Stepwise changes to an antibody Fv designed against a Halobacteriales thioredoxin

The target was thioredoxin from Halobacteriales, with the sequence: MTVPELEELVEAEPAVLAEFYSRSCPACDAQEPILGGVAREYEGVVAMVDPGEDFSALSEYGIRSTPSFVRFEEGEPAGTLADGVVGADRLLEFARTGAN

The starting Fv, numbered sequentially along each chain, was: VH: QVQLKESGPGLVAPSQSLSITCTVSGFSLTEYHINWVRQPPEKGLEWLGMIHTDGTAHYNSALKSRLSITKDNSKSQVFLKMNSLQTDDTARYYCAMTDIDGNADYWGQGTLVTVSA VL: NIMMTQSPSSLAVSAGEKVTMSCKSSQSLRQKFKGNNVLAWYQQKPGQSPKLLIYWASNRYSGVPDRFTGSGSGTDFTLTINSVQTEDLAVYYCHQNYRGSTFGGGTKLEIK

All structures and outcomes described here were predicted by computation, and none was measured experimentally.

In the first step, light-chain N97S with S101G was predicted to be a non-event for binding, and the starting design remained the baseline. In CDR-L3, Asn97 and its replacement both only grazed target Phe55 and Ser56, and position 101 made no stable contact as serine or glycine. A backbone hydrogen bond from light-chain Tyr98 to target Ser56 disappeared without evident cost.

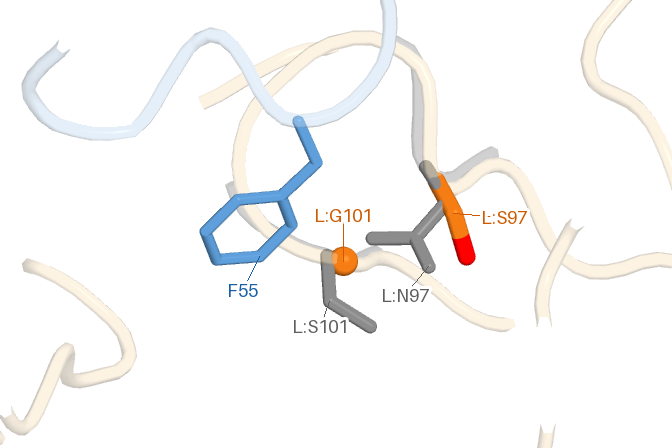
Light-chain N97S and S101G near target Phe55, with old side chains in gray, new ones in orange and target residues in blue. The close-ups each come from a single predicted structure, whose polar contacts are dashed; the discussion ignores those that don't recur across predictions.

Heavy-chain T53S with light-chain K32G gave a worse predicted binder and was not kept. In CDR-L1, Lys32 had lain against target Glu7 and formed a salt bridge with Glu11, whereas glycine merely brushed Glu60. In CDR-H2, Ser53 gained a hydrogen bond to the backbone of target Arg64, which threonine had only skimmed. Removing a positive charge from an acidic helix was the likelier cause, although the changes were not tested separately.

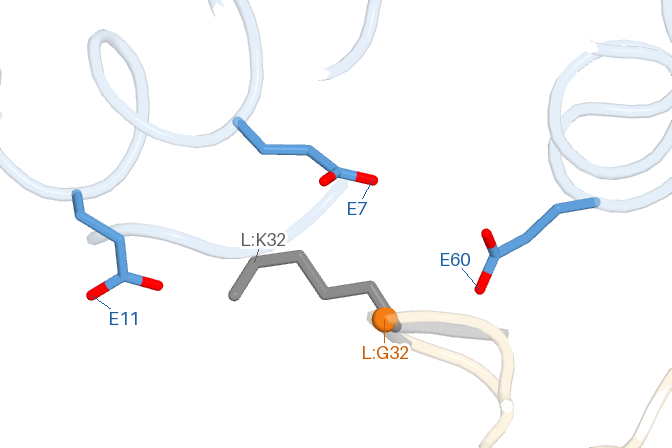
Light-chain K32G with target Glu7, Glu11 and Glu60.

The light-chain G100L variant was predicted to have enhanced affinity and became the baseline. Glycine at this CDR-L3 position had offered only a backbone-to-backbone hydrogen bond with target Glu53. Leucine kept that bond and packed against Glu53 and Phe55, probably helping by covering more of the nonpolar ring. Light-chain Arg99 also gained a salt bridge with Glu53, and light-chain Lys32 a backbone hydrogen bond to target Glu60.

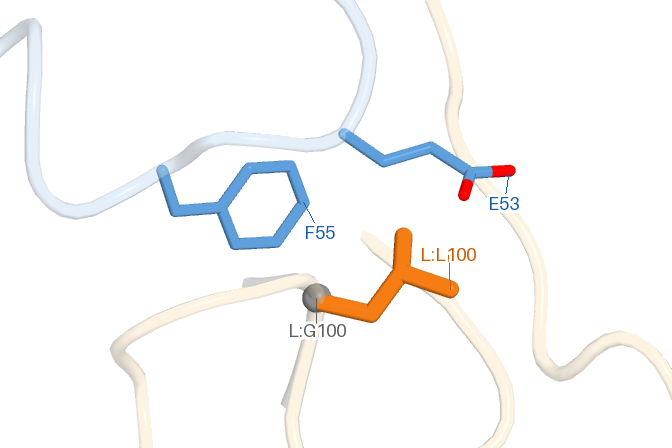
Light-chain G100L with target Glu53 and Phe55.

The predicted consequence of light-chain F33Q with Y98L was greatly weakened binding, and both were discarded. In CDR-L1, Phe33 had spanned target Glu60, Tyr61, Phe72, Glu76 and Pro77, but glutamine retained only Glu60 and Tyr61. In CDR-L3, Leu98 kept the backbone pairing with target Phe55 and Ser56 but lost tyrosine's packing on Ser56. The salt bridge from light-chain Lys32 to target Glu11 also broke. The loss of either aromatic ring could have contributed.

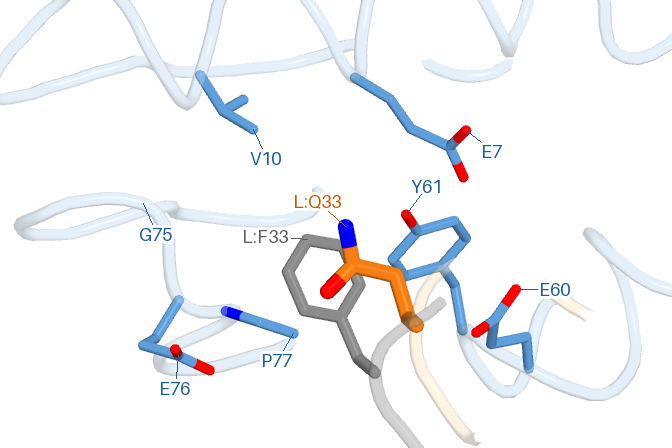
Light-chain F33Q with target Glu7, Val10, Glu60, Tyr61, Gly75, Glu76 and Pro77.

Light-chain K34S was predicted to be neutral for binding the target, so the baseline stood. In CDR-L1, lysine had packed against target Glu60 and hydrogen-bonded to its backbone. Serine gave up these contacts and kept only the bond from its own backbone to Glu60, suggesting that the long, charged side chain added little.

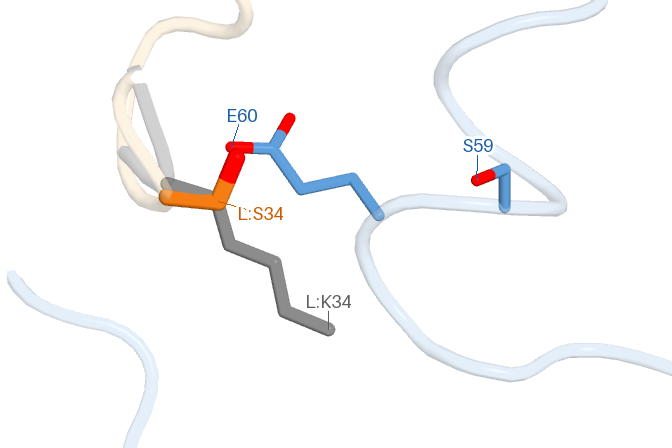
Light-chain K34S with target Ser59 and Glu60.

Heavy-chain H58F was, by prediction, of little consequence for binding and was not adopted. Histidine in CDR-H2 had rested on target Gly52 and Phe55, and phenylalanine did the same while also reaching Glu53. Either flat ring appeared sufficient to cover this surface.

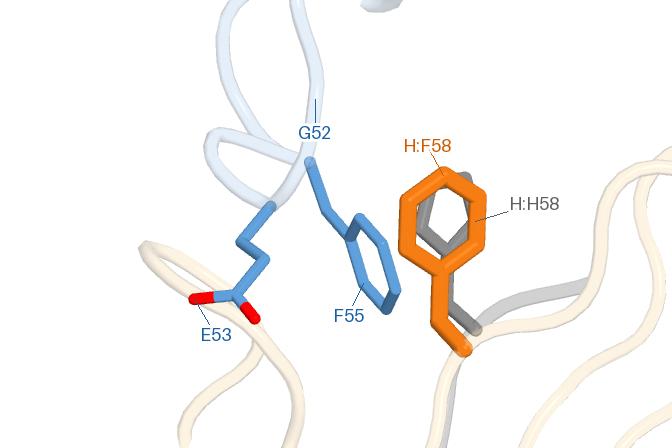
Heavy-chain H58F with target Gly52, Glu53 and Phe55.

Light-chain Q31Y yielded a far worse predicted binder and was set aside. Glutamine in CDR-L1 had hydrogen-bonded to the backbone of target Ser56 and packed on Glu60. Tyrosine preserved both interactions and added packing on Ser56 and Ala57. Elsewhere, however, heavy-chain Trp47 and Ile100 lost target Phe55, and heavy-chain Asp101 lost its hydrogen bond to target Ser59. Heavy-chain His52 met Phe55 instead, and heavy-chain Thr56 bonded to target Ser22 and Ser24. The bulkier ring may have shifted the target into a poorer overall fit.

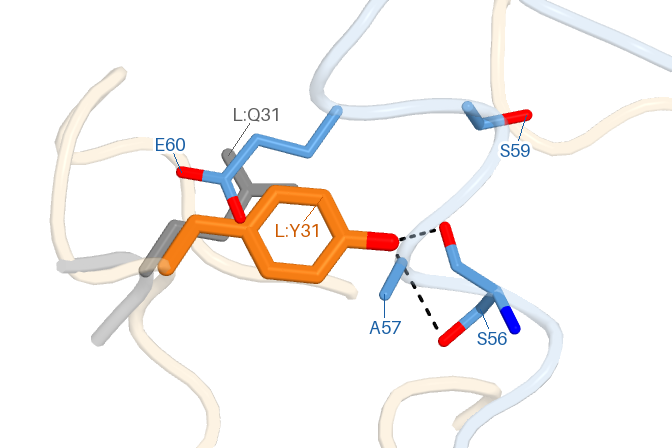
Light-chain Q31Y with target Ser56, Ala57, Ser59 and Glu60.

The variant combining light-chain L100V and S101R had reduced predicted affinity and was not carried forward. Valine kept leucine's backbone bond to target Glu53 and its packing on Glu53 and Phe55. Ser101 had lightly touched Phe55, while arginine found no lasting partner. These contacts did not explain the decline, which could not be assigned to either change.

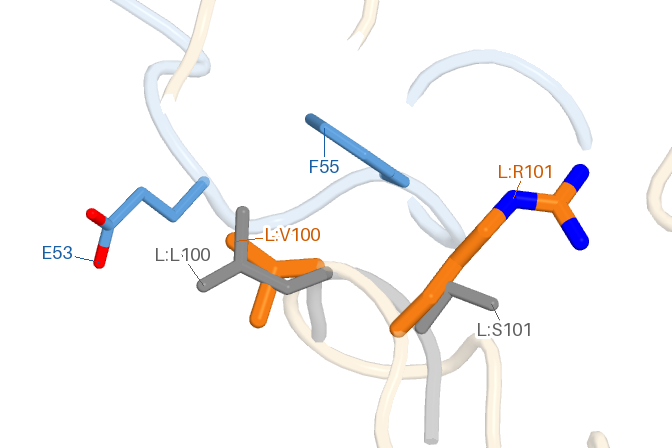
Light-chain L100V and S101R with target Glu53 and Phe55.

Heavy-chain H33F with light-chain N97T resulted in strengthened predicted binding, and both joined G100L in the baseline. In CDR-H1, histidine had made no stable contact, whereas phenylalanine packed against target Leu58. Thr97, like asparagine, only grazed target Phe55 and Ser56. Heavy-chain Ile100 in CDR-H3 left Phe55 and settled against target Leu58, Gly62 and Arg64, while the hydrogen bond from heavy-chain Asp101 to target Ser59 was lost. A nonpolar cluster around Leu58 was a plausible source of the gain, but neither change was isolated.

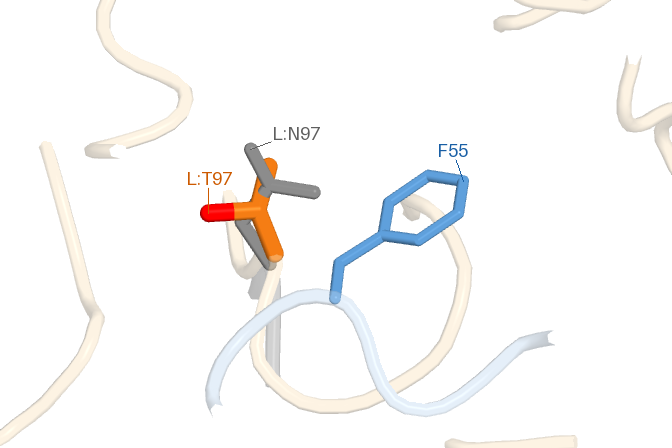
Light-chain N97T with target Phe55.

Heavy-chain I100K was predicted to be detrimental to binding, and isoleucine was retained. It had packed on target Leu58, Ser59, Gly62 and Arg64, where a helix gives way to a loop, but lysine made only glancing contact with Ser59 and Arg64. A flexible, positive side chain was presumably a poor match for nonpolar Leu58 and for the like charge of Arg64.

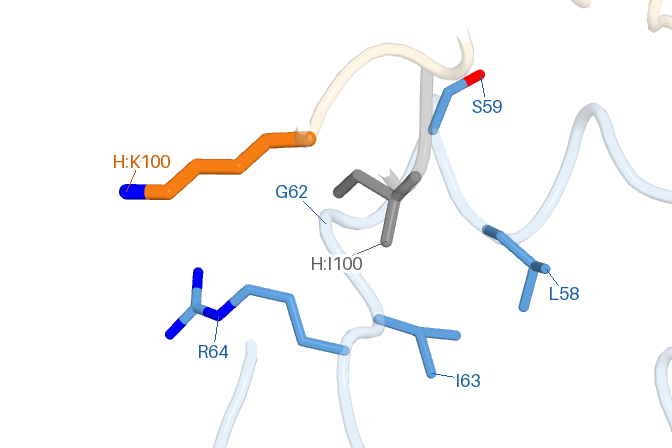
Heavy-chain I100K with target Leu58, Ser59, Gly62, Ile63 and Arg64.

Light-chain F33R amounted to a predicted loss for binding and was dropped. Arginine formed salt bridges with target Glu7 and Glu76, hydrogen-bonded to Tyr61 and the Gly75 backbone, and still packed on Glu60, Tyr61 and Pro77. It no longer reached target Phe72, however, and did not pack on Glu76 as phenylalanine had. Charged groups must shed water to pair, so the new polar contacts may have been worth less than the ring's fit.

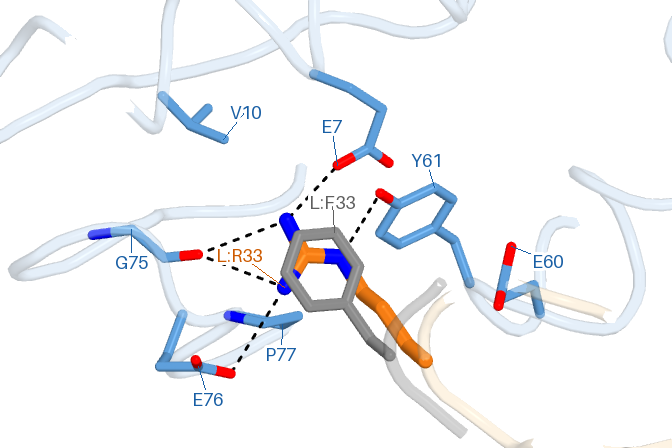
Light-chain F33R with target Glu7, Val10, Glu60, Tyr61, Gly75, Glu76 and Pro77.

Light-chain F33Y with T97Y made a much worse predicted binder, leaving the baseline unchanged. Tyr33 kept most of phenylalanine's contacts but lost target Glu76, and Tyr97 engaged target Phe55 and Ser56 no more than threonine had. Heavy-chain Phe33 and Ile100 both lost target Leu58, and Ile100 also lost Gly62. The added hydroxyl at position 33, the added bulk at 97, or both may have disturbed the seating of the target.

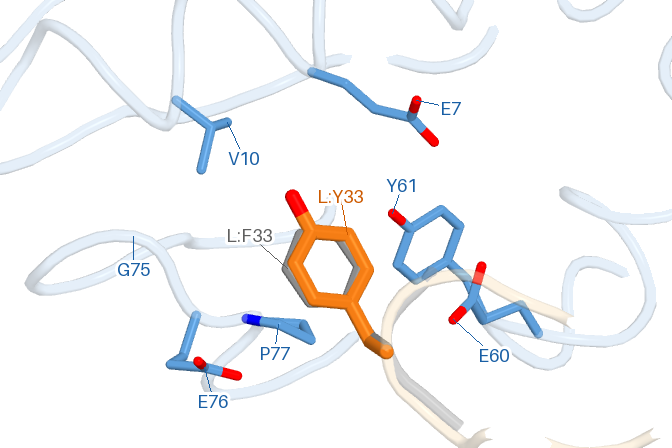
Light-chain F33Y with target Glu7, Val10, Glu60, Tyr61, Gly75, Glu76 and Pro77.

In the light-chain Y98E variant, predicted affinity was sharply reduced, and tyrosine was kept. Glutamate maintained the backbone pairing with target Phe55 and Ser56 and hydrogen-bonded to Ser56, but did not pack against it as the ring had. Heavy-chain Ile100 also came away from target Leu58, Gly62 and Arg64. The ring may therefore have helped to position this helix, and a negative charge was unlikely to help on so acidic a target.

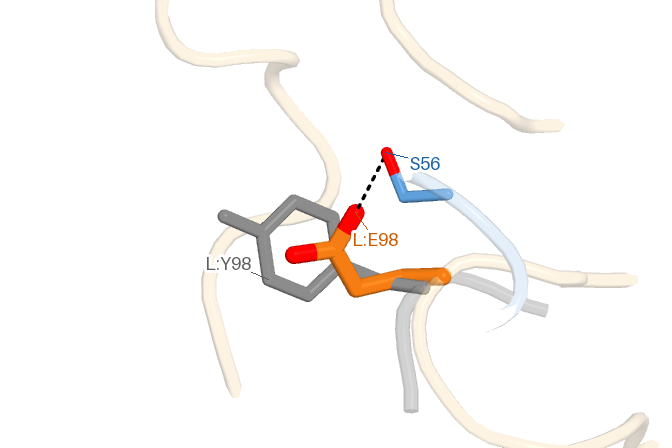
Light-chain Y98E with target Ser56.

The reversion light-chain L100G led to weakened predicted binding, so leucine stayed. The backbone bond to target Glu53 survived, but side-chain packing on Glu53 and Phe55 vanished. Heavy-chain Phe33 also lost target Leu58, and heavy-chain Ile100 lost target Arg64. Leucine thus appeared to be useful both before and after the other adopted changes.

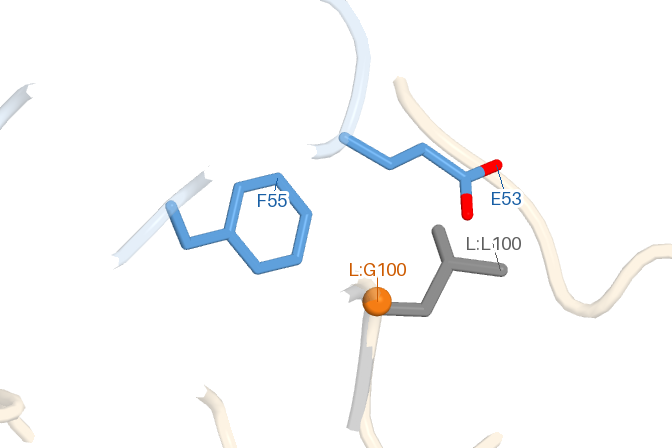
Light-chain L100G with target Glu53 and Phe55.

Together, heavy-chain F33Y and light-chain Y98W were predicted to impair binding and were not retained. Heavy-chain Tyr33 only skimmed target Leu58 and Ile63, whereas phenylalanine had packed on Leu58. Trp98 reproduced tyrosine's backbone bonds and its packing on target Ser56. Heavy-chain Ile100 moved from target Leu58, Gly62 and Arg64 back to Phe55. Loosening of the Leu58 cluster was a possible explanation, and either change could have caused it.

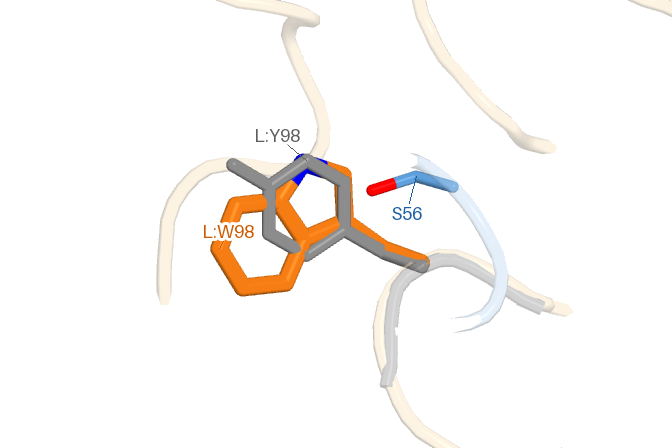
Light-chain Y98W with target Ser56.

Heavy-chain T56I was predicted to leave binding about the same, and the baseline was maintained. Threonine in CDR-H2 had sat loosely beside the target loop bearing Ser22 and Ser24. Isoleucine packed on Ser24, but heavy-chain Asp54 lost its hydrogen bond to target Thr66, and the two effects may have cancelled.

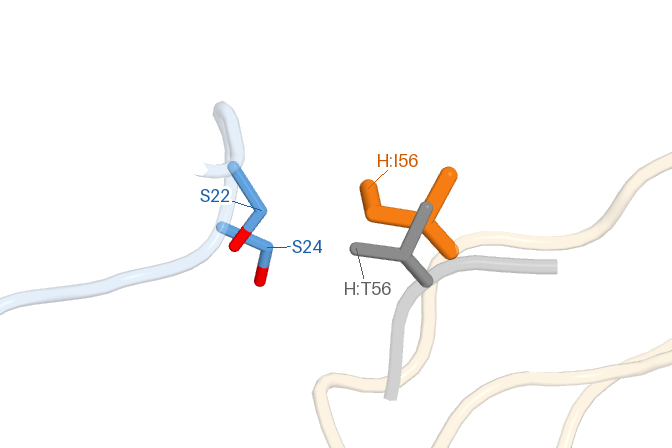
Heavy-chain T56I with target Ser22 and Ser24.

Light-chain Y98Q was a large predicted loss for binding and was not adopted. Like glutamate, glutamine kept the backbone pairing with target Phe55 and Ser56 and hydrogen-bonded to Ser56 without packing on it. Heavy-chain Ile100 again lost target Leu58, Gly62 and Arg64, and new hydrogen bonds elsewhere did not compensate. Because glutamine is uncharged, the missing ring explained both results better than charge did.

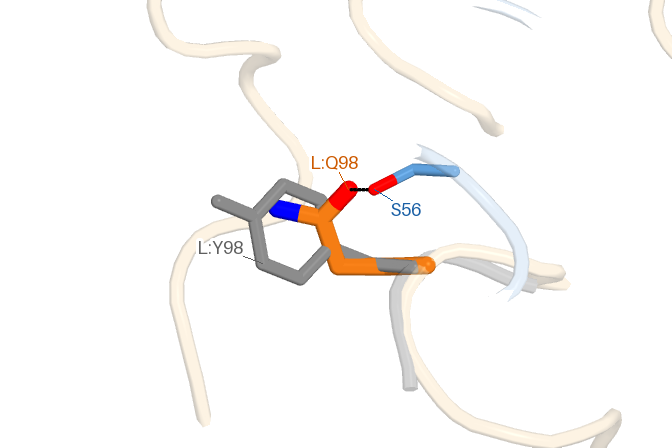
Light-chain Y98Q with target Ser56.

The best design carried heavy-chain H33F and light-chain N97T and G100L. It was predicted to bind far better than the starting Fv, with a confidently modelled interface, and its sequence was: VH: QVQLKESGPGLVAPSQSLSITCTVSGFSLTEYFINWVRQPPEKGLEWLGMIHTDGTAHYNSALKSRLSITKDNSKSQVFLKMNSLQTDDTARYYCAMTDIDGNADYWGQGTLVTVSA VL: NIMMTQSPSSLAVSAGEKVTMSCKSSQSLRQKFKGNNVLAWYQQKPGQSPKLLIYWASNRYSGVPDRFTGSGSGTDFTLTINSVQTEDLAVYYCHQTYRLSTFGGGTKLEIK

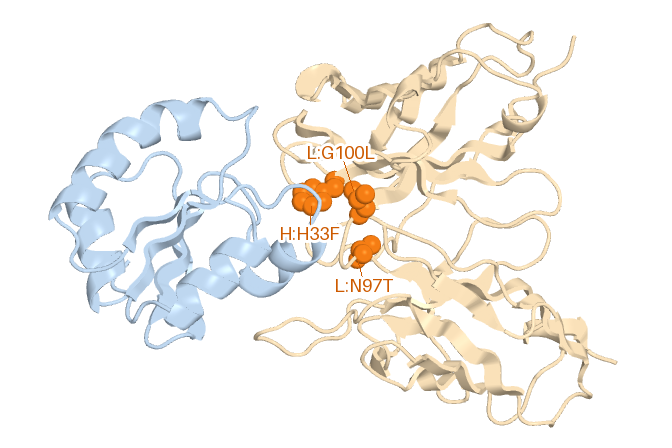
The final complex, with the target in pale blue, the binder in pale orange and side chains that differ from the start as orange spheres.

Overall, the predictions favored nonpolar cover for the target helix carrying Phe55 and Leu58. Phe55 was met by light-chain Leu100 and heavy-chain Trp47, Met50 and His58, the last interchangeable with phenylalanine. Leu58 was met by heavy-chain Phe33 and Ile100. On the light chain, the preferred residues were tyrosine at 98 against target Ser56, phenylalanine at 33 across target Tyr61, Phe72 and Pro77, and the slender, polar glutamine at 31 beside target Ser56 and Glu60.

Complementary charges surrounded this core in the model, pairing light-chain Lys32 with target Glu11, light-chain Arg99 with target Glu53 and Asp54, and heavy-chain Asp99 with target Arg64. Of these binder residues, only Lys32 was varied, and only alongside another change. Light-chain position 34 and heavy-chain position 56 tolerated the substitutions tried.

The predictions disfavored charged or amide side chains in place of light-chain Phe33 or Tyr98, lysine at heavy-chain 100, glycine at light-chain 100 and a bulky ring at light-chain 31. Added hydrogen bonds, salt bridges or local contacts generally did not improve predicted binding when they came at the expense of the established packing.